Substitutions in an antibody Fv designed against UPF0235 protein A2X99_01575

The starting design was an antibody Fv that sat across a mostly helical face of its target, UPF0235 protein A2X99_01575 from unclassified Deltaproteobacteria. All structures and binding outcomes described here were computed, not measured. Residues are numbered sequentially along each chain, not by an antibody convention.

Target sequence: MNRKSSSSSQNNPLPFIEETPKGVFIRVRLQPRSSKNAVEGVQENSLKIKLTAPPVEGEANRALIEFLSDILGIRKTALSIDSGTKSREKRVKVEGLGVKDIAQRLSVALNLD

Starting design: VH: EVQLQESGPGLVQPSQSLSITCTVSGFSLSDFWTHWVRQSPGKGLEWLGVIFSRGKTAYNAAFISRLSISKDNSKSQVFFKMNSLQTNDTAIYFCVRLDTEGFVLDYWGQGTLVTVSA VL: DVLMTQTPLSLPVSLGDQASISCRSSQTNPLLKLINPNEWYLQKPGQSPKLLIYKASNRASGVPDRFSGSGSGTDFTLKISRVEAADLGVYYCFQSLLNLQTFGGGTKLEIK

Co-folded model of the target and the binder:
Amino acid sequence: MNRKSSSSSQNNPLPFIEETPKGVFIRVRLQPRSSKNAVEGVQENSLKIKLTAPPVEGEANRALIEFLSDILGIRKTALSIDSGTKSREKRVKVEGLGVKDIAQRLSVALNLD
Amino acid sequence: EVQLQESGPGLVQPSQSLSITCTVSGFSLSDFWTHWVRQSPGKGLEWLGVIFSRGKTAYNAAFISRLSISKDNSKSQVFFKMNSLQTNDTAIYFCVRLDTEGFVLDYWGQGTLVTVSA
Amino acid sequence: DVLMTQTPLSLPVSLGDQASISCRSSQTNPLLKLINPNEWYLQKPGQSPKLLIYKASNRASGVPDRFSGSGSGTDFTLKISRVEAADLGVYYCFQSLLNLQTFGGGTKLEIK
Repeated sequence: MNRKSSSSSQNNPLPFIEETPKGVFIRVRLQPRSSKNAVEGVQENSLKIKLTAPPVEGEANRALIEFLSDILGIRKTALSIDSGTKSREKRVKVEGLGVKDIAQRLSVALNLD
Repeated sequence: EVQLQESGPGLVQPSQSLSITCTVSGFSLSDFWTHWVRQSPGKGLEWLGVIFSRGKTAYNAAFISRLSISKDNSKSQVFFKMNSLQTNDTAIYFCVRLDTEGFVLDYWGQGTLVTVSA
Repeated sequence: DVLMTQTPLSLPVSLGDQASISCRSSQTNPLLKLINPNEWYLQKPGQSPKLLIYKASNRASGVPDRFSGSGSGTDFTLKISRVEAADLGVYYCFQSLLNLQTFGGGTKLEIK
């Protein structure tokens, strides 16, 4: 029953970012084999990300980490897939940035071509 | 000593392209983002775009159709190209470092004046 | 399109006075209050802008504590508690959210 932030939308207007005692996480929904790498938007509490990478095991995961590393301005080793390694719905742990930092950096990246 | 220096053509005729080179020192382009900002009497300061540490770019929507930013990390240079210049593109053009730790525009070049005149 | 309204356009002061500059954004995005991406810059004659305040209230390195920022979201303010000659120049507010990174029109702080 530990959902203290989920029903209070004004306290967490970024539903795809979770701050927990174990760290900060981004929920992602991947769309591989797209025409470009881009953040498409927010859907159903997940950040929707298009990747050109094929839906081959490991390729999409590697491409996701590279893309997030680039748009967040942090090292790839600060990012890891916490769950959903074989799913297009993934949970990515982010080290070294808080919720507000992630939100600000993503706001710039939403205009990637 | 962190420094950025823009080098541009000075004078450009309408409809021509503008190319500016930003040469940086005291830091690595692979660790920082570089922004472009211009300043004109009519519109003041305008943000134009950014190139990320790994070479991805994002642009102001008003400029995206005619603006391209690229870089060469080994030469410590960032390249700005804008097509189809008009007289209202006359401005001082700045390259600006984004400090990824504080996420702020902390070092600005001196700027280079570009005049668009027939 | 985002409109950044900065007031006043000119602020004549005597040395030692308190100065206050306001900025208002037409931005409606609800993330604005959470991120609070509001900054202040000072541009002295012949120089490039220099960061004073970020995230509305945090002073940049080396900025004296007579500069303070307040407010959040669409309305934010810069105050200078005791103006010195080195503080004269043009102050710009700045807001960065999405691709709508917008500067205010500037406030010239000058001796009356």

Heavy-chain W33 and F52 lay against target I71 and V108, while heavy-chain T100 and F103 met the helix bearing target Q104 and R105. Light-chain L31 and L34 covered target P13 and L14, and light-chain K55 formed a salt bridge with target D101. Each design was made from the best one so far, called the parent, and compared with it.

Design 1 combined T to D at heavy-chain position 100, L to Y at light-chain position 34 and L to G at light-chain position 98. Predicted binding was greatly reduced. In the parent, heavy-chain T100 hydrogen-bonded through its backbone to target R105, light-chain L34 touched target P13, L14 and K100, and light-chain L98 engaged target S107. The variant could not be placed reliably, and no single substitution could be blamed. The parent was kept.

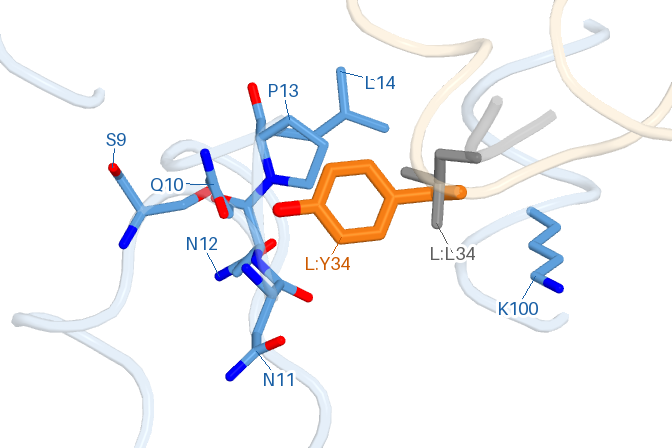
Light-chain L34Y laid onto the parent's pose near target P13, L14 and K100, with the old side chain in gray, the new one in orange and target residues in blue. The close-ups each come from a single predicted structure, whose polar contacts are dashed; the text counts only contacts that most of the models share.

Design 2, S to N at light-chain position 96, showed improved predicted binding and became the parent. The serine had only grazed target Q104 and S107, whereas the asparagine's backbone hydrogen-bonded to Q104. The pose also shifted. Heavy-chain R54 traded a backbone hydrogen bond to target D70 for a salt bridge, light-chain L31 and L97 reached target L110 and S107 respectively, and heavy-chain F52 left target A109 and L112. The benefit may have come from this reseating as a whole.

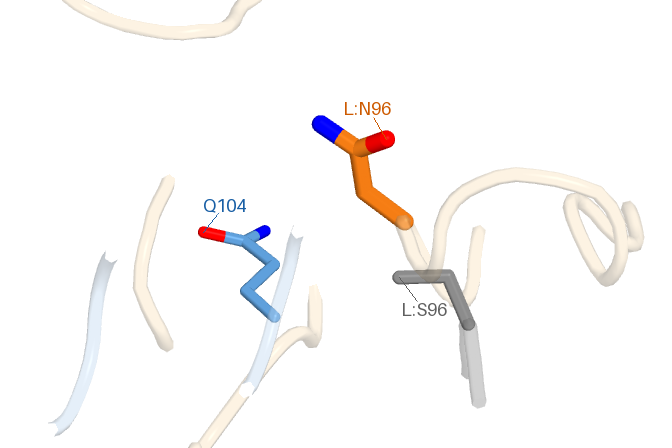
Light-chain S96N with target Q104.

Design 3 made three light-chain substitutions: N to D at position 29, L to V at position 31 and L to N at position 98. Together they were predicted to favor binding, and all were carried forward. D29 formed a salt bridge with target R3, and V31 preserved the leucine's contacts with target P13, L14 and L110. N98 kept the leucine's interactions with target Q104, R105 and S107 and added hydrogen bonds to the backbone of target I71 and R105. An amide can pair with exposed backbone groups as leucine cannot, although its share of the gain was not isolated.

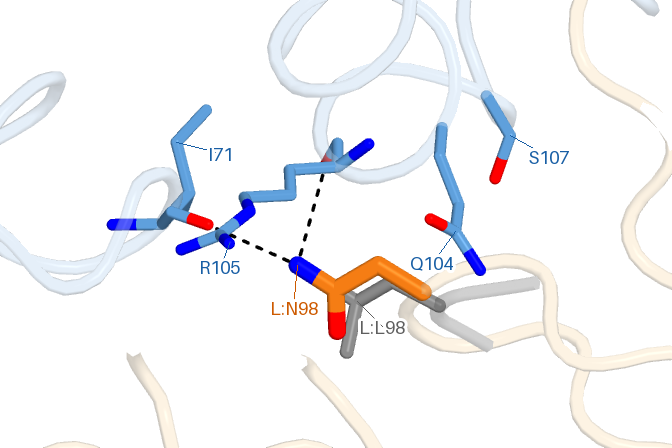
Light-chain L98N with target I71, Q104, R105 and S107.

For design 4, P to I at light-chain position 37, the predicted effect on binding was strongly unfavorable. The proline had made only glancing contact with target Q104, yet the variant had no dependable pose. Such a small contact does not explain the loss, but proline restricts the backbone and may have helped shape the loop. It was retained.

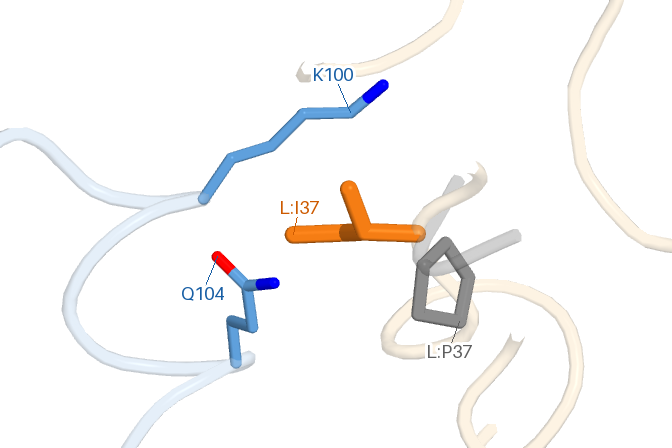
Light-chain P37I with target K100 and Q104.

In design 5, after T to N at heavy-chain position 100, predicted binding was reduced. The backbone hydrogen bond to target R105 survived, but the threonine's packing against target G73 did not. A compact, branched side chain probably suited the close approach that a glycine allows, and the parent was kept.

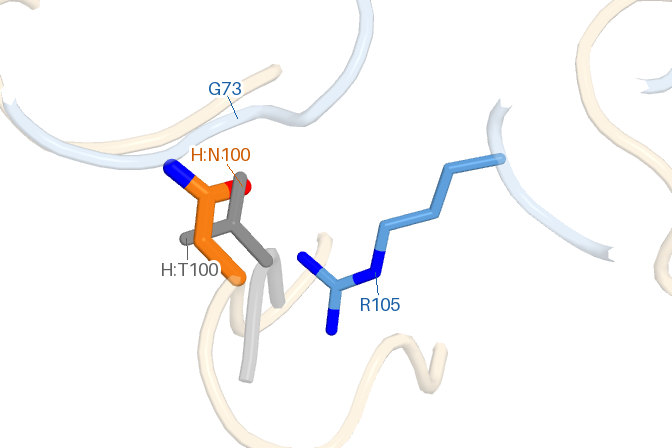
Heavy-chain T100N with target G73 and R105.

Design 6, F to M at heavy-chain position 103, showed much weaker predicted binding and was set aside. The phenylalanine had rested on target Q104 and R105, and with methionine no reliable pose emerged. A flat, rigid ring may cover these long polar side chains better than a flexible thioether does.

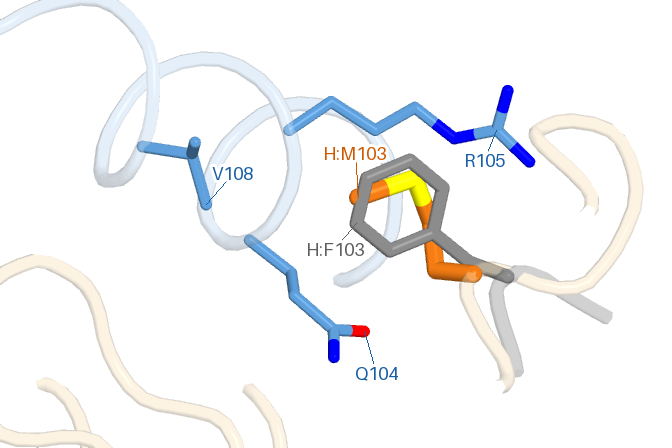
Heavy-chain F103M with target Q104, R105 and V108.

In design 7, S to R at heavy-chain position 53 seemed inconsequential for predicted binding. The serine had no consistent contact, while the arginine hydrogen-bonded to the backbone of target S69 and I74 and lay against G73. The cost of ordering and desolvating a long, charged side chain may have offset these additions. The serine stayed.

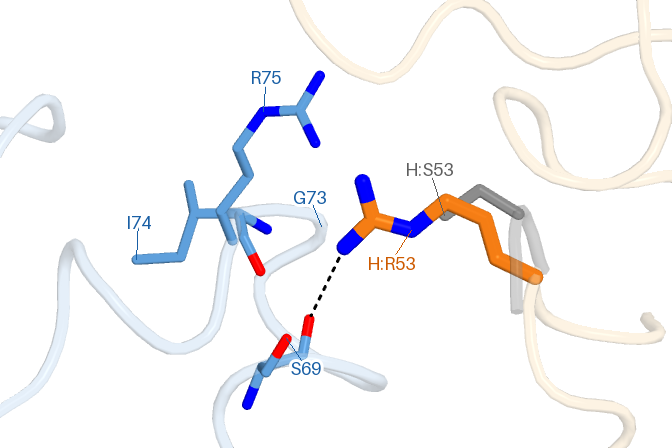
Heavy-chain S53R with target S69, G73, I74 and R75.

For design 8, F to Y at heavy-chain position 52, the predicted effect on binding was favorable, and the variant became the parent. The phenylalanine had by then only brushed target D70 and I71, whereas the tyrosine packed against both. A ring with a polar tip plausibly suited a surface where an acidic residue adjoins a hydrophobic one, although the hydroxyl showed no hydrogen bond.

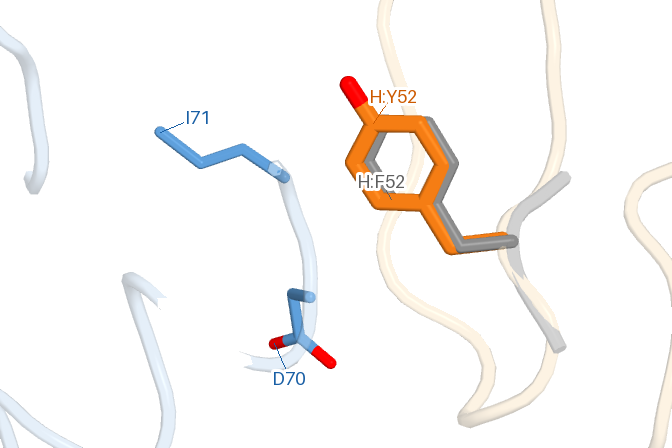
Heavy-chain F52Y with target D70 and I71.

Design 9 combined T to P at heavy-chain position 100, F to R at heavy-chain position 103 and L to Y at light-chain position 100. Predicted binding fell sharply, and none was kept. The variant had no trustworthy pose. Proline lacks a backbone NH, arginine would bring positive charge close to target R105, and tyrosine might crowd target S107 and V108, which the leucine had skimmed. Any of these could have contributed.

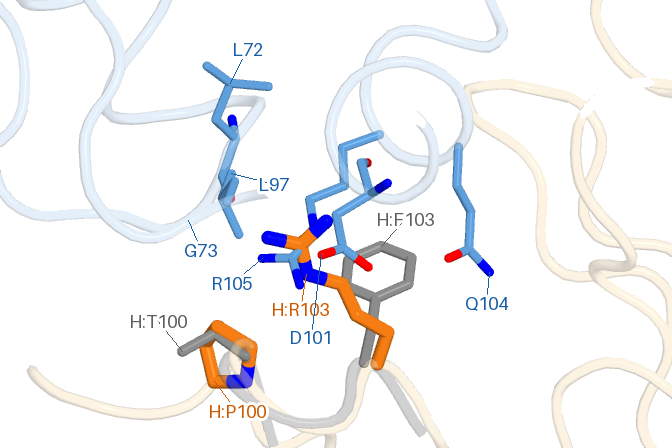
Heavy-chain F103R and T100P laid onto the parent's pose near target L72, G73, D101, Q104 and R105.

Design 10, F to W at heavy-chain position 103, showed reduced predicted binding and was not adopted. Tryptophan still covered target Q104 and R105, and light-chain Q27 gained contact with target L112, but heavy-chain Y52 lost its packing on target I71. Taken with the methionine result, this suggested that the site favored an aromatic ring of phenylalanine's size, with a larger one disturbing the fit elsewhere.

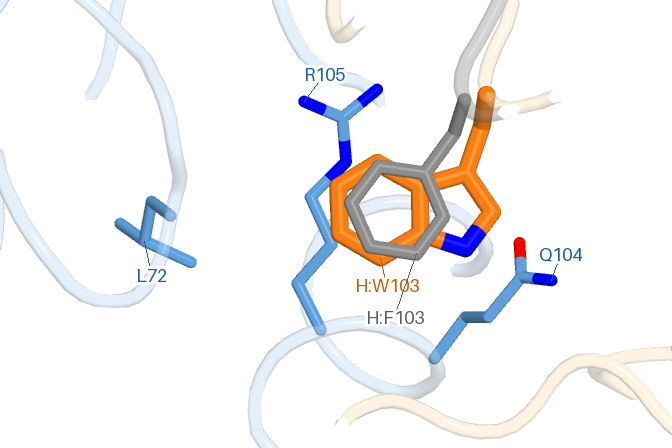
Heavy-chain F103W with target L72, Q104 and R105.

In design 11, N to Y at light-chain position 98 appeared highly unfavorable to predicted binding. The tyrosine packed against target R105 and V108 and kept the backbone hydrogen bond to S107, but the bonds to the backbone of target I71, Q104 and R105 were gone. Heavy-chain Y52 also left target D70 and I71. New contacts from heavy-chain E101 and light-chain L97 did not compensate. The ring was probably too bulky for a site that had accepted leucine and asparagine, and N98 was retained.

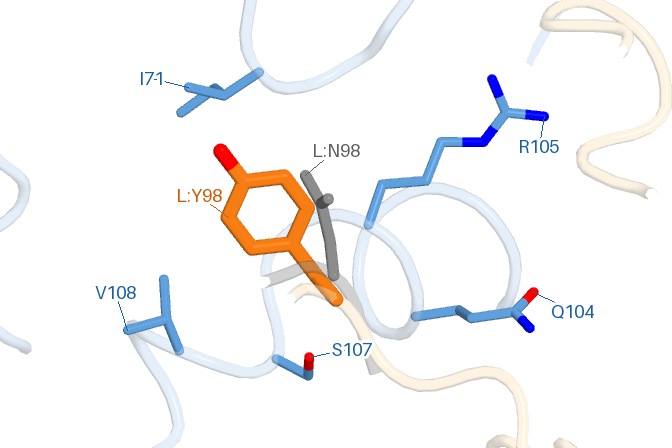
Light-chain N98Y with target I71, Q104, R105, S107 and V108.

For design 12, T to Y at heavy-chain position 100, the predicted effect was a large loss of binding. Like asparagine at this position, tyrosine kept the backbone hydrogen bond to target R105 and lost the packing on G73. The heavier penalty was consistent with limited room there, and the threonine stayed.

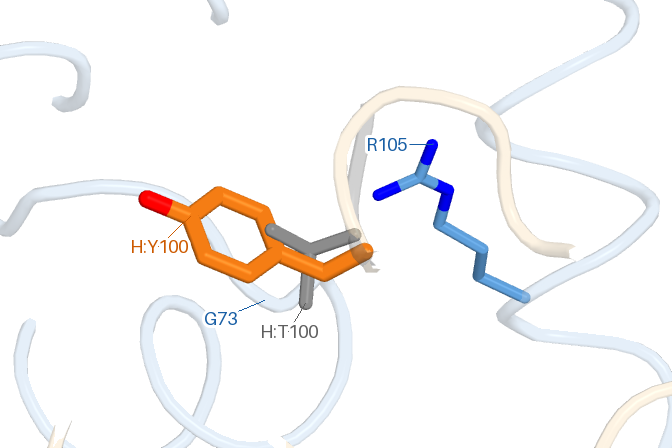
Heavy-chain T100Y with target G73 and R105.

In design 13, after N to I at light-chain position 96, predicted binding was far weaker, and the parent was kept. The backbone hydrogen bond to target Q104 persisted, so that bond alone could not account for asparagine's advantage. The pose shifted, pulling heavy-chain Y52 off target D70 and I71 and light-chain V31 off target L110. This side chain thus seemed to influence how the whole Fv was seated.

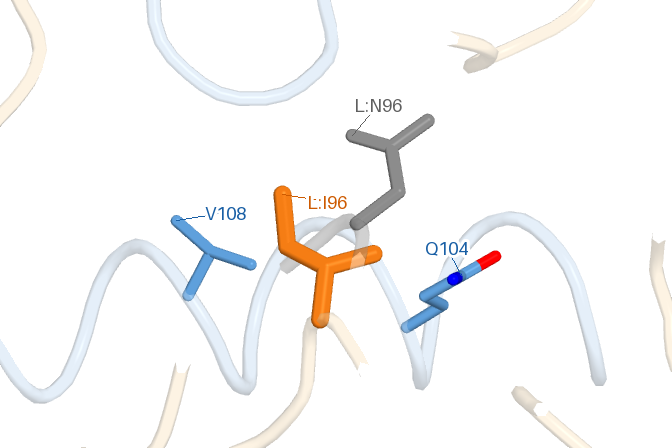
Light-chain N96I with target Q104 and V108.

Design 14, P to H at light-chain position 37, showed reduced predicted binding. Histidine packed against target Q104 more fully than proline had, and heavy-chain E101 and light-chain L32 and L97 gained contacts. However, heavy-chain Y52 lost target D70 and I71, and light-chain V31 lost target L14. As with isoleucine, the result fitted a structural role for the proline, which was kept.

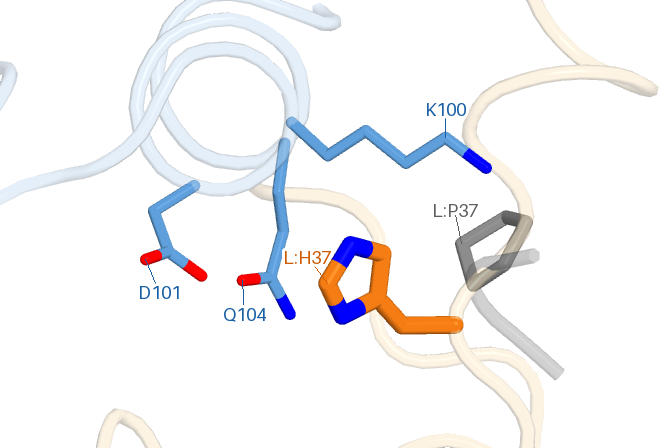
Light-chain P37H with target K100, D101 and Q104.

In design 15, K to R at heavy-chain position 56 was predicted to favor binding and was adopted. The lysine had scarcely reached target N37 and D70. Arginine hydrogen-bonded to the backbone of N37 and packed against target F67, probably helped by the reach and flat face of its guanidinium group. Elsewhere, heavy-chain E101 gained a backbone hydrogen bond to target R105 and light-chain Q27 engaged target L112, while light-chain N98 lost its bonds to target I71 and S107.

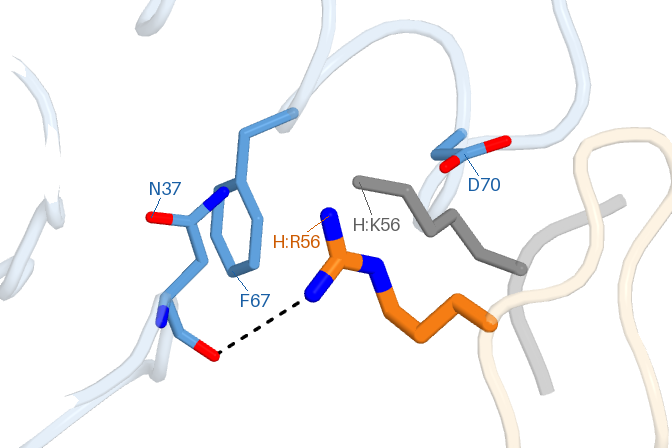
Heavy-chain K56R with target N37, F67 and D70.

Design 15 was the best overall, with a confidently modelled interface and far better predicted binding than the starting design. It carried heavy-chain Y52 and R56 and light-chain D29, V31, N96 and N98. In this model, light-chain D29 lay against target L112 and no longer paired with target R3.

Final design: VH: EVQLQESGPGLVQPSQSLSITCTVSGFSLSDFWTHWVRQSPGKGLEWLGVIYSRGRTAYNAAFISRLSISKDNSKSQVFFKMNSLQTNDTAIYFCVRLDTEGFVLDYWGQGTLVTVSA VL: DVLMTQTPLSLPVSLGDQASISCRSSQTDPVLKLINPNEWYLQKPGQSPKLLIYKASNRASGVPDRFSGSGSGTDFTLKISRVEAADLGVYYCFQNLNNLQTFGGGTKLEIK

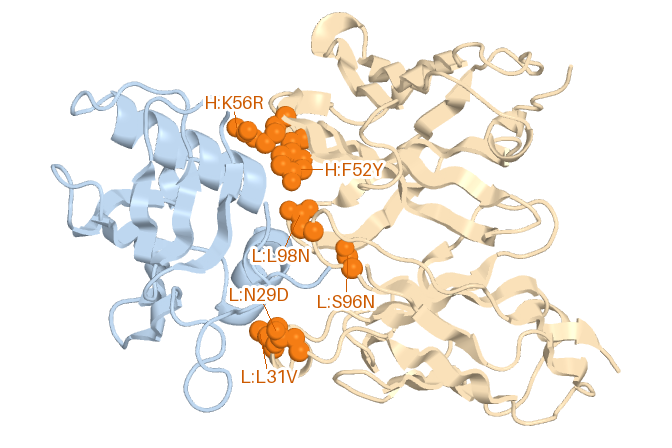
The whole final complex, with the target in pale blue, the Fv in pale orange and side chains that differ from the start as orange spheres.

The predictions favored a binder that engages both the target helix running from K100 to L110 and the neighboring stretch from F67 to G73. At target Q104 and R105, they favored phenylalanine at heavy-chain position 103, with small amides at light-chain positions 96 and 98 and proline at light-chain position 37. Across target F67 to G73, they favored arginine at heavy-chain position 56, tyrosine at 52 and threonine at 100. Heavy-chain W33 on target I71, aliphatic light-chain residues on target P13 and L14, and the salt bridge from light-chain K55 to target D101 were present in both the starting and final models. The predictions argued against large rings at heavy-chain position 100 or light-chain position 98, against isoleucine at light-chain position 96, and against either a flexible or a larger replacement for heavy-chain F103. Extra contacts did not guarantee a predicted gain, and every variant seen to loosen heavy-chain Y52 from target I71 fared worse.